Biochemist: The site on toxin ParE1/3/4 from Falsiroseomonas mixes charged side chains, histidines and nonpolar groups across helices and a strand. How does a minibinder cover the greasy parts while compensating the polar groups for the water they lose?

The target sequence is: MTVPGYRLAPGAAEDLRAILAHTLRHFGTIQHDSHAALIHRAALLVAAEPDRIGSVDRRDIAEGLRAYPLWIAARRRGASPHILFYTREGDGIAILRILHAGMDPTQHLPS

The 66-residue starting binder is: MSRRERDYEEQKRLLRELKELVERSKEVTAENVGAFLEAYKAARKAGVPQDEIDKLFDLFLRKIAA

Co-folded model of the target and the binder:
């Protein structure tokens, strides 16, 4: 039996907590659940295929780093402004951060 | 069993499940995130107070971040 394909690093777990708390506070439970499900589904997609269409090589930030915008997983540009940042880890991936598109990732990721 | 008793027992079961996920999870992975999200939605639908399930979700995520 293989282990599920992604792990959240501590920074990404804190990002997820903050994102979902904000969504719940400002948009309510339906949007909270939808956003959580989208993040989970997007993470599974890139865990299964780390270089999938829509994923961007970000070696400009760090060796092996990739970025996957959540709206691509949702197939709707307004679905979420957040981006998964991840690397390969074993047979799957480690998600290092989940950052808002307006943030400068070089200031939030180690290099 | 009455609807009220069935609802109460369902709430207790779901709350216990959430607490167990928090206690036994050593990292946040696809498996335990999926399980937590399913139990979270079920608990809210069953009438578990939102503040209780949100506190447990917060604790679940903080186990890794701390």
């Amino acid at each position: 039996m293989t282990v599920p394909g992604y792990r959240l690093a501590p920074g990404a777990a804190e990002d997820l907590r903050a994102i979902l708390a904000h969504t719940l506070r400002h948009f309510g439970t339906i949007q909270h659940d939808s956003h959580a499900a989208l993040i989970h589904r997007a993470a599974l997609l890139v865990a299964a295929e780390p270089d999938r269409i829509g994923s961007v090589d970000r070696r400009d930030i760090a060796e092996g780093l990739r970025a996957y915008p959540l709206w691509i997983a949702a197939r709707r540009r307004g679905a979420s402004p957040h981006i998964l940042f991840y690397t390969r880890e074993g047979d799957g991936i480690a998600i290092l951060r989940i950052l808002h598109a307006g943030m400068d990732p070089t200031q939030h990721l180690p290099s | 069993m009455s609807r009220r008793e069935r609802d109460y027992e369902e709430q207790k079961r779901l709350l216990r499940e959430l607490k167990e996920l928090v206690e036994r999870s050593k990292e946040v992975t696809a498996e335990n995130v999926g399980a937590f999200l399913e139990a979270y939605k079920a608990a809210r639908k069953a009438g578990v107070p939102q503040d209780e399930i949100d506190k447990l979700f917060d604790l679940f995520l903080r186990k890794i971040a701390a």

Structural biologist: The structures and outcomes here are all computed predictions, unverified by measurement. At the start, binder V28 and A30 make backbone hydrogen bonds with target L8 and Y6. The binder's second helix lies along the target from T29 to H40, and its third covers the stretch from A13 to L20. Each round alters the best design so far, the parent.

Biochemist: Briefly, what is the expected effect on binding of A to V at position 30?

Structural biologist: It is expected to diminish binding greatly, so the parent stays. Binder A30, in the second helix, rests against target Y6 while their backbones hydrogen-bond. With valine, no reliable bound arrangement emerges. I infer that so close an approach leaves little room for a larger side chain.

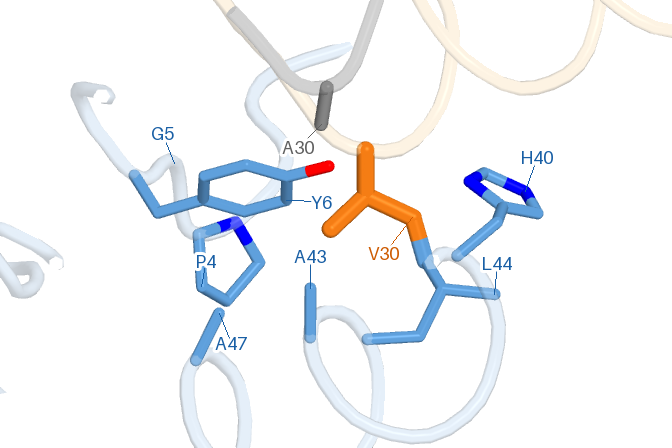
A to V at position 30, with the old side chain gray, the new one orange, and target residues including Y6, H40 and L44 blue. Throughout, dashed lines are the polar contacts of just the one model drawn; some don't hold up in repeat predictions, and the text doesn't count them.

Biochemist: What happens to affinity with Y to R at position 40?

Structural biologist: Predicted affinity rises sharply, and this becomes the parent. The tyrosine, on the second helix, lies against target H32, whereas arginine forms a salt bridge with target D33. Giving that carboxylate another positive partner probably explains the gain. Elsewhere, binder Q50 gains a hydrogen bond to target T29, and binder F57 replaces L37 against target A36, though binder D54 now sits near the like charge of target D33.

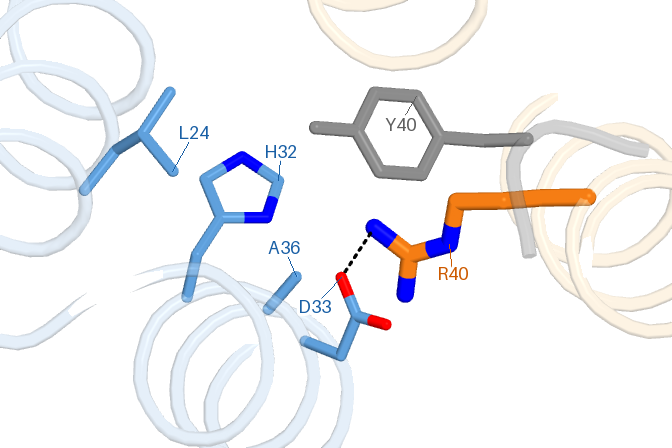
Y to R at position 40, with target L24, H32, D33 and A36.

Biochemist: Claim: F to A at position 57 with R to K at position 62 makes a better binder than the parent. Agree or disagree?

Structural biologist: Disagree; it is predicted to bind far worse, with no dependable placement, and is dropped. In the parent's third helix, F57 touches target L20, H32 and A36, while R62 lies against target R17 despite their matching charges. Lysine keeps that charge and alanine removes a broad nonpolar surface, so I suspect the lost ring, but this round cannot separate them.

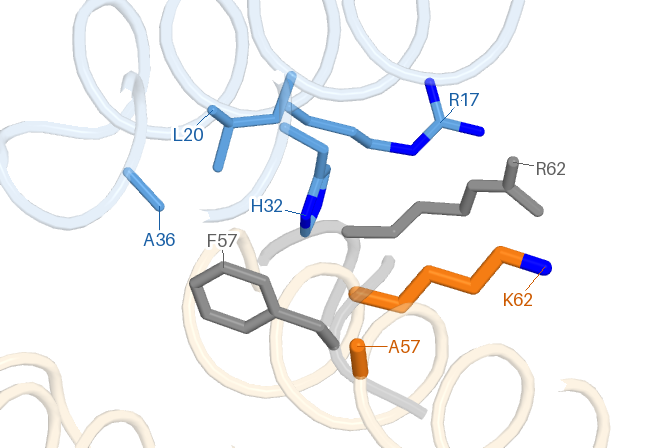
F to A at position 57 and R to K at position 62, with target R17, L20, H32 and A36.

Biochemist: Compare the parent with a variant carrying A to L at position 30 and A to M at position 65. Which binds more tightly?

Structural biologist: The parent, by a wide predicted margin, so it stays. Its A30 sits against target G5 and Y6, and its A65, ending the third helix, against target A13 and E14. The variant has no convincing docked position. Crowding at 30 would fit the valine result, though methionine may contribute.

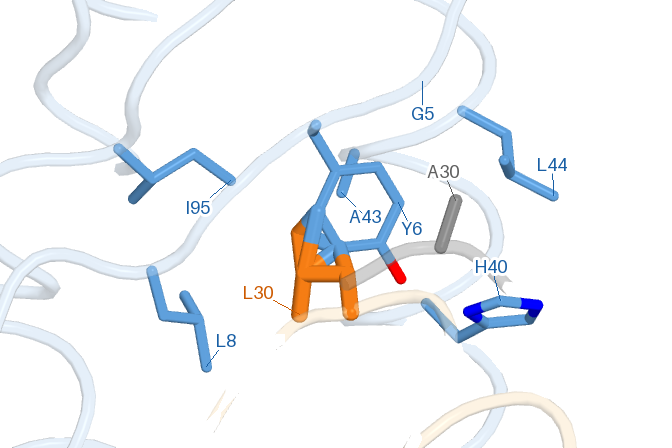
A to L at position 30, with target residues including G5, Y6, L8 and L44.

Biochemist: Would L to I at position 37 likely compromise the binder's hold?

Structural biologist: Unlikely; the hold is predicted to tighten, and isoleucine is carried forward. Both side chains contact target H40 from the second helix. Binder E27 and L61 gain contact with target R7 and A13 respectively, while packing against target T29, L24 and A36 recedes. Branching nearer the backbone may adjust how the helix sits, but the contacts offer no clear explanation.

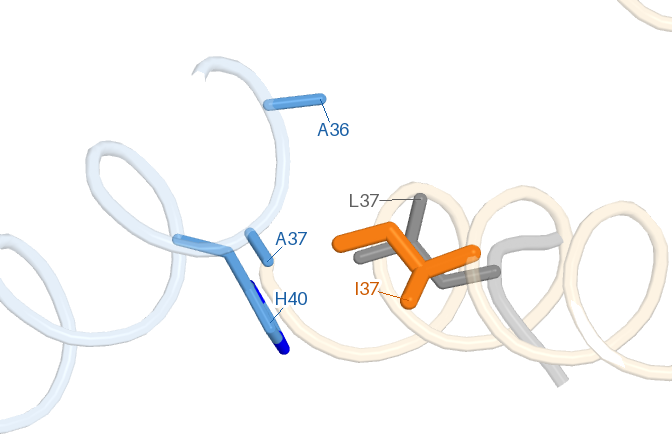
L to I at position 37, with target A36, A37 and H40.

Biochemist: What effect should I expect from V to I at position 33 with D to E at position 58?

Structural biologist: Binding is expected to weaken greatly, so neither is kept. Isoleucine in the second helix touches target Y6 and H40, as valine does. In the third helix, D58 makes a salt bridge with target R17, which the longer glutamate only grazes. That loss is a plausible cause, although both substitutions remain suspects.

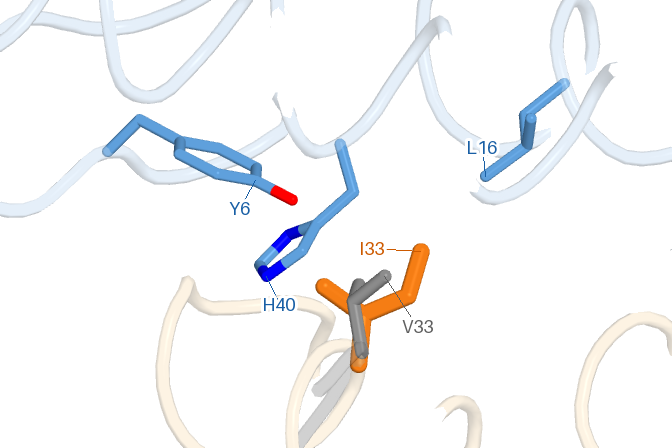
V to I at position 33, with target Y6, L16 and H40.

Biochemist: How does affinity respond to R to F at position 44 with F to Q at position 57?

Structural biologist: Computed affinity falls steeply, and the parent stands. Binder R44, on the second helix, pairs with target D33, and binder F57 covers target L20. The variant cannot be placed with confidence. It offers a nonpolar ring to a carboxylate and a polar amide to a leucine, and either mismatch could be responsible.

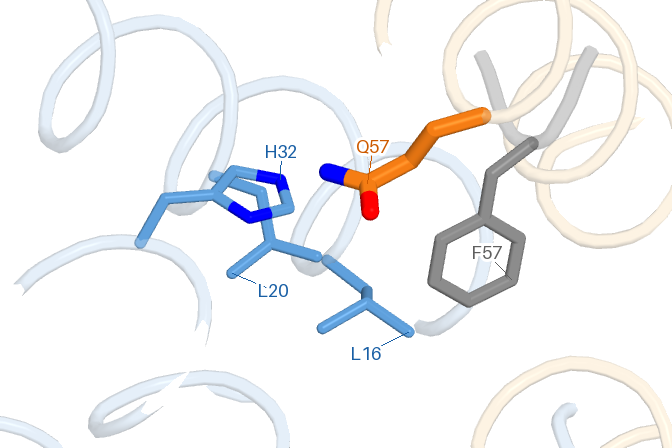
F to Q at position 57, laid onto the parent's pose, with target L16, L20 and H32.

Biochemist: Suppose I claim that R to Y at position 44 with A to K at position 65 beats the parent. Do you agree?

Structural biologist: No; modelled binding is much worse, and both are discarded. The parent has the R44 salt bridge to target D33 and a small A65 against target A13 and E14; the variant yields no trustworthy complex. Tyrosine cannot supply the charge, and lysine may be too bulky despite the nearby glutamate.

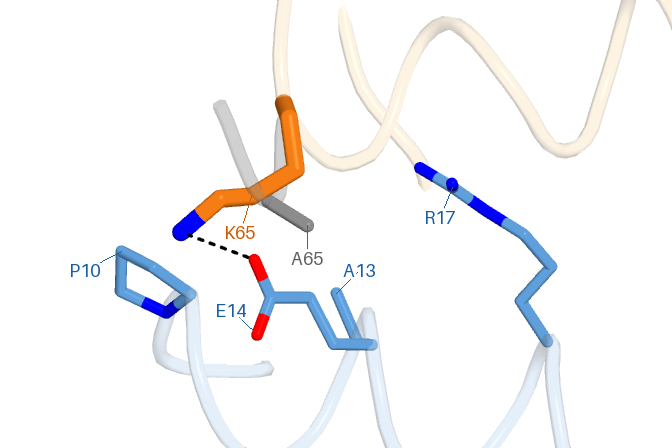
A to K at position 65, with target P10, A13, E14 and R17.

Biochemist: Which binds more tightly, the parent or a variant with E to A at position 27 and Q to G at position 50?

Structural biologist: The parent is predicted to, by far, and is retained. Its loop residue E27 forms a salt bridge with target R7, and its Q50 hydrogen-bonds to target T29 and D33. Neither replacement keeps a lasting contact. Losing those polar partners may explain the result, and glycine could also loosen the third helix.

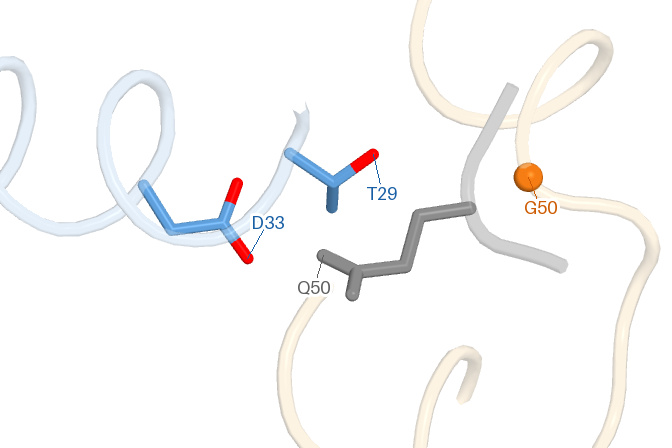
Q to G at position 50, with target T29 and D33.

Biochemist: Would D to E at position 58, on its own, compromise the hold?

Structural biologist: Yes, severely in the prediction, so aspartate stays. Here glutamate keeps the salt bridge with target R17, but binder E27 and V33 lose their packing against target R7 and Y6, and binder Q50 loses its hydrogen bond to target T29. Since glutamate fares poorly with or without the bridge, I infer that length matters as well as charge.

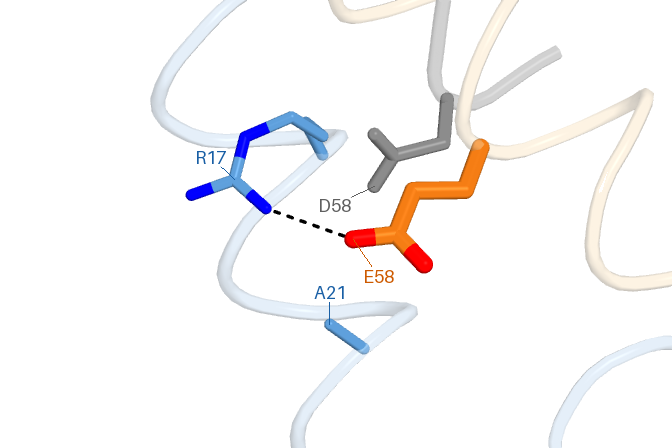
D to E at position 58, with target R17 and A21.

Biochemist: In short, what should K to D at position 26 with D to N at position 58 do to binding?

Structural biologist: They are expected to diminish it greatly, and neither is adopted. Binder K26, in the loop, has no regular target partner, while D58 pairs with target R17. The variant's placement is uncertain. Asparagine keeps aspartate's size without its charge, a plausible cost, but the charge reversal at 26 could matter too.

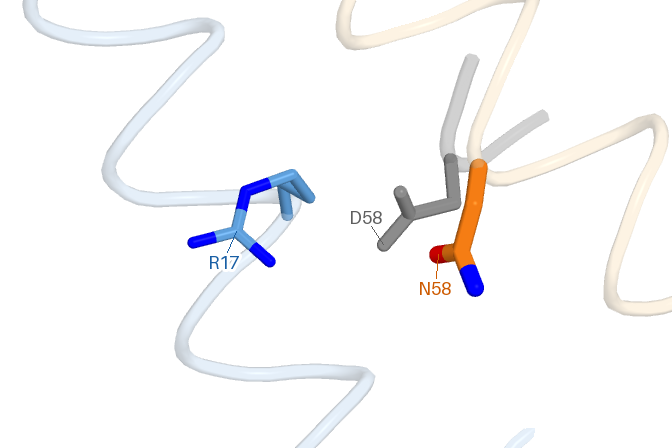
D to N at position 58, with target R17.

Biochemist: What happens to affinity with E to G at position 27 and A to Y at position 65?

Structural biologist: Predicted affinity drops a long way, leaving the parent in place. No well-defined complex appears. Glycine removes the carboxylate that pairs with target R7, and tyrosine puts a large ring where a methyl meets target A13 and E14. Either could do the damage.

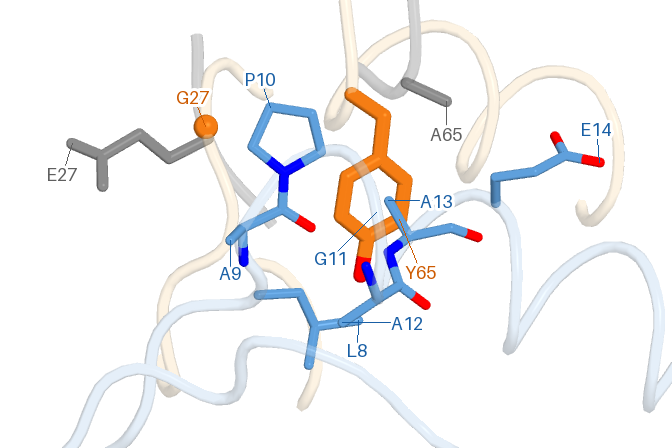
A to Y at position 65 and E to G at position 27, laid onto the parent's pose, with target L8 through E14.

Biochemist: Agree or disagree: R to E at position 16 with G to K at position 34 gives a better binder.

Structural biologist: Agree; it is predicted to bind better, and both enter the parent. Binder position 16, in the first helix, makes no consistent target contact either way, and position 34, in the second, only brushes target H40 before and after. The contacts don't explain the gain. Lysine favors a helix more than glycine does, but its contribution isn't isolated.

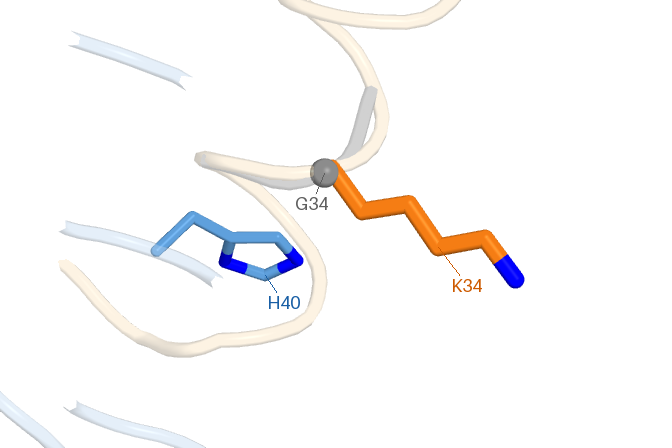
G to K at position 34, with target H40.

Biochemist: Set E to R at position 9 with F to Y at position 36 against the parent. Which holds more tightly?

Structural biologist: The parent, by a large computed margin, so it carries on. Neither position, in the first and second helices respectively, steadily touches the target in either design. Yet binder V33 loses contact with target Y6, and binder L61 with target A13, suggesting an indirect effect through the binder's fold.

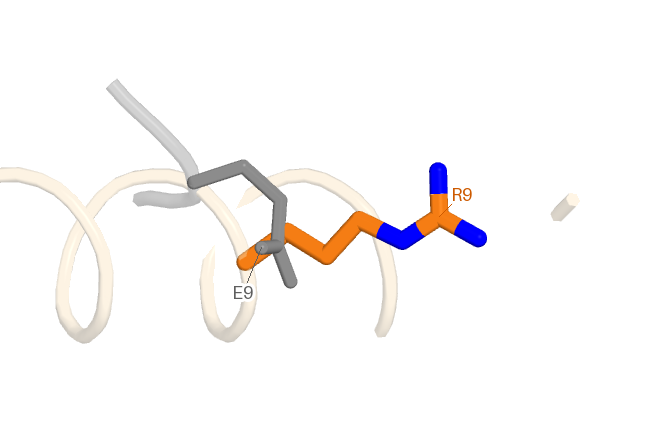
E to R at position 9, with no target residue close enough to draw.

Biochemist: Is F to Y at position 36 alone likely to compromise the hold?

Structural biologist: Yes, the modelled hold is far weaker, and phenylalanine stays. Neither ring engages the target consistently, but the same contacts with target Y6 and A13 disappear, despite gains elsewhere. The added hydroxyl is thus sufficient, perhaps because it disturbs packing between the binder's helices.

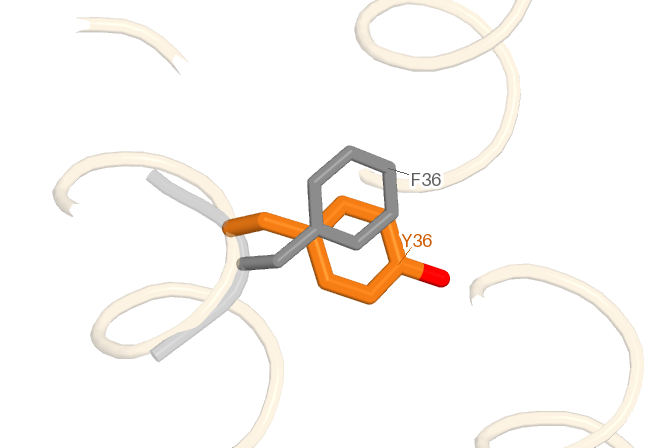
F to Y at position 36, with no target residue near enough to show.

Biochemist: What is the expected effect of N to T at position 32 with K to E at position 55?

Structural biologist: They are expected to enhance binding, and both are kept. These positions, in the second and third helices, have no persistent target contact before or after. Elsewhere, binder E27 gains a salt bridge with target R7, and target H32 gains packing from binder F36 and a hydrogen bond from binder R40. Binder F57 and L61 lose contact with target L20 and A13 respectively. The binder may settle differently, but neither substitution can take sole credit.

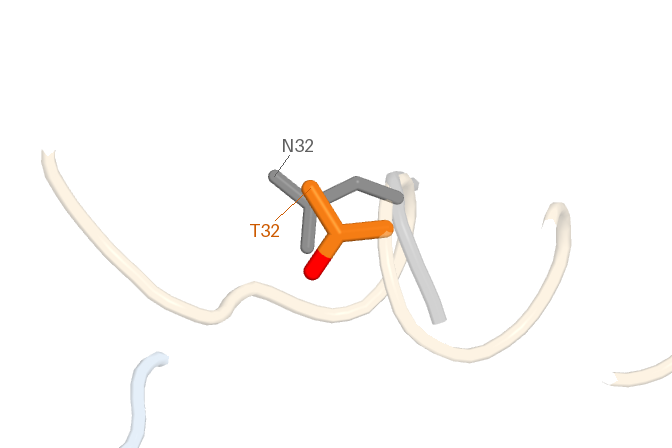
N to T at position 32, with no target residue close enough to draw.

Biochemist: Which design comes out best overall?

Structural biologist: That one, which is predicted to bind far better than the start. It carries R to E at position 16, N to T at position 32, G to K at position 34, L to I at position 37, Y to R at position 40 and K to E at position 55.

Its sequence is: MSRRERDYEEQKRLLEELKELVERSKEVTAETVKAFIEARKAARKAGVPQDEIDELFDLFLRKIAA

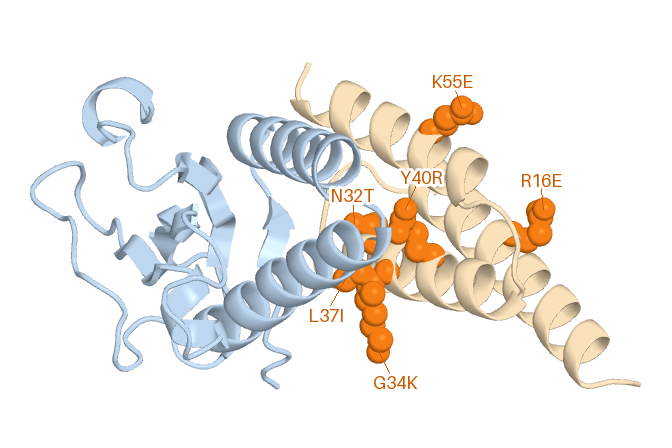
The whole final complex, with the target pale blue, the binder pale orange, and side chains that differ from the start as orange spheres.

Biochemist: So what does this target want from a binder?

Structural biologist: The predictions favor well-placed complementary charges: arginines at binder positions 40 and 44 for target D33, glutamate at 27 for target R7, and the short aspartate at 58 for target R17. Single substitutions support 40 and 58 most directly.

They also favor backbone pairing from binder V28 and A30 to target L8 and Y6, with a small side chain at 30. Nonpolar groups complete the interface: binder V33 and I37 against target H40, binder F36 against target H32, and binder L61, I64 and A65 along target A13 to R17.

They argue against extra bulk at 30, extra length at 58 and a hydroxyl on the ring at 36. Enlarging binder A65 or replacing E27, R44, Q50 or F57 also looks risky, although that evidence comes only from paired substitutions, and F57 has no steady target contact in the final design.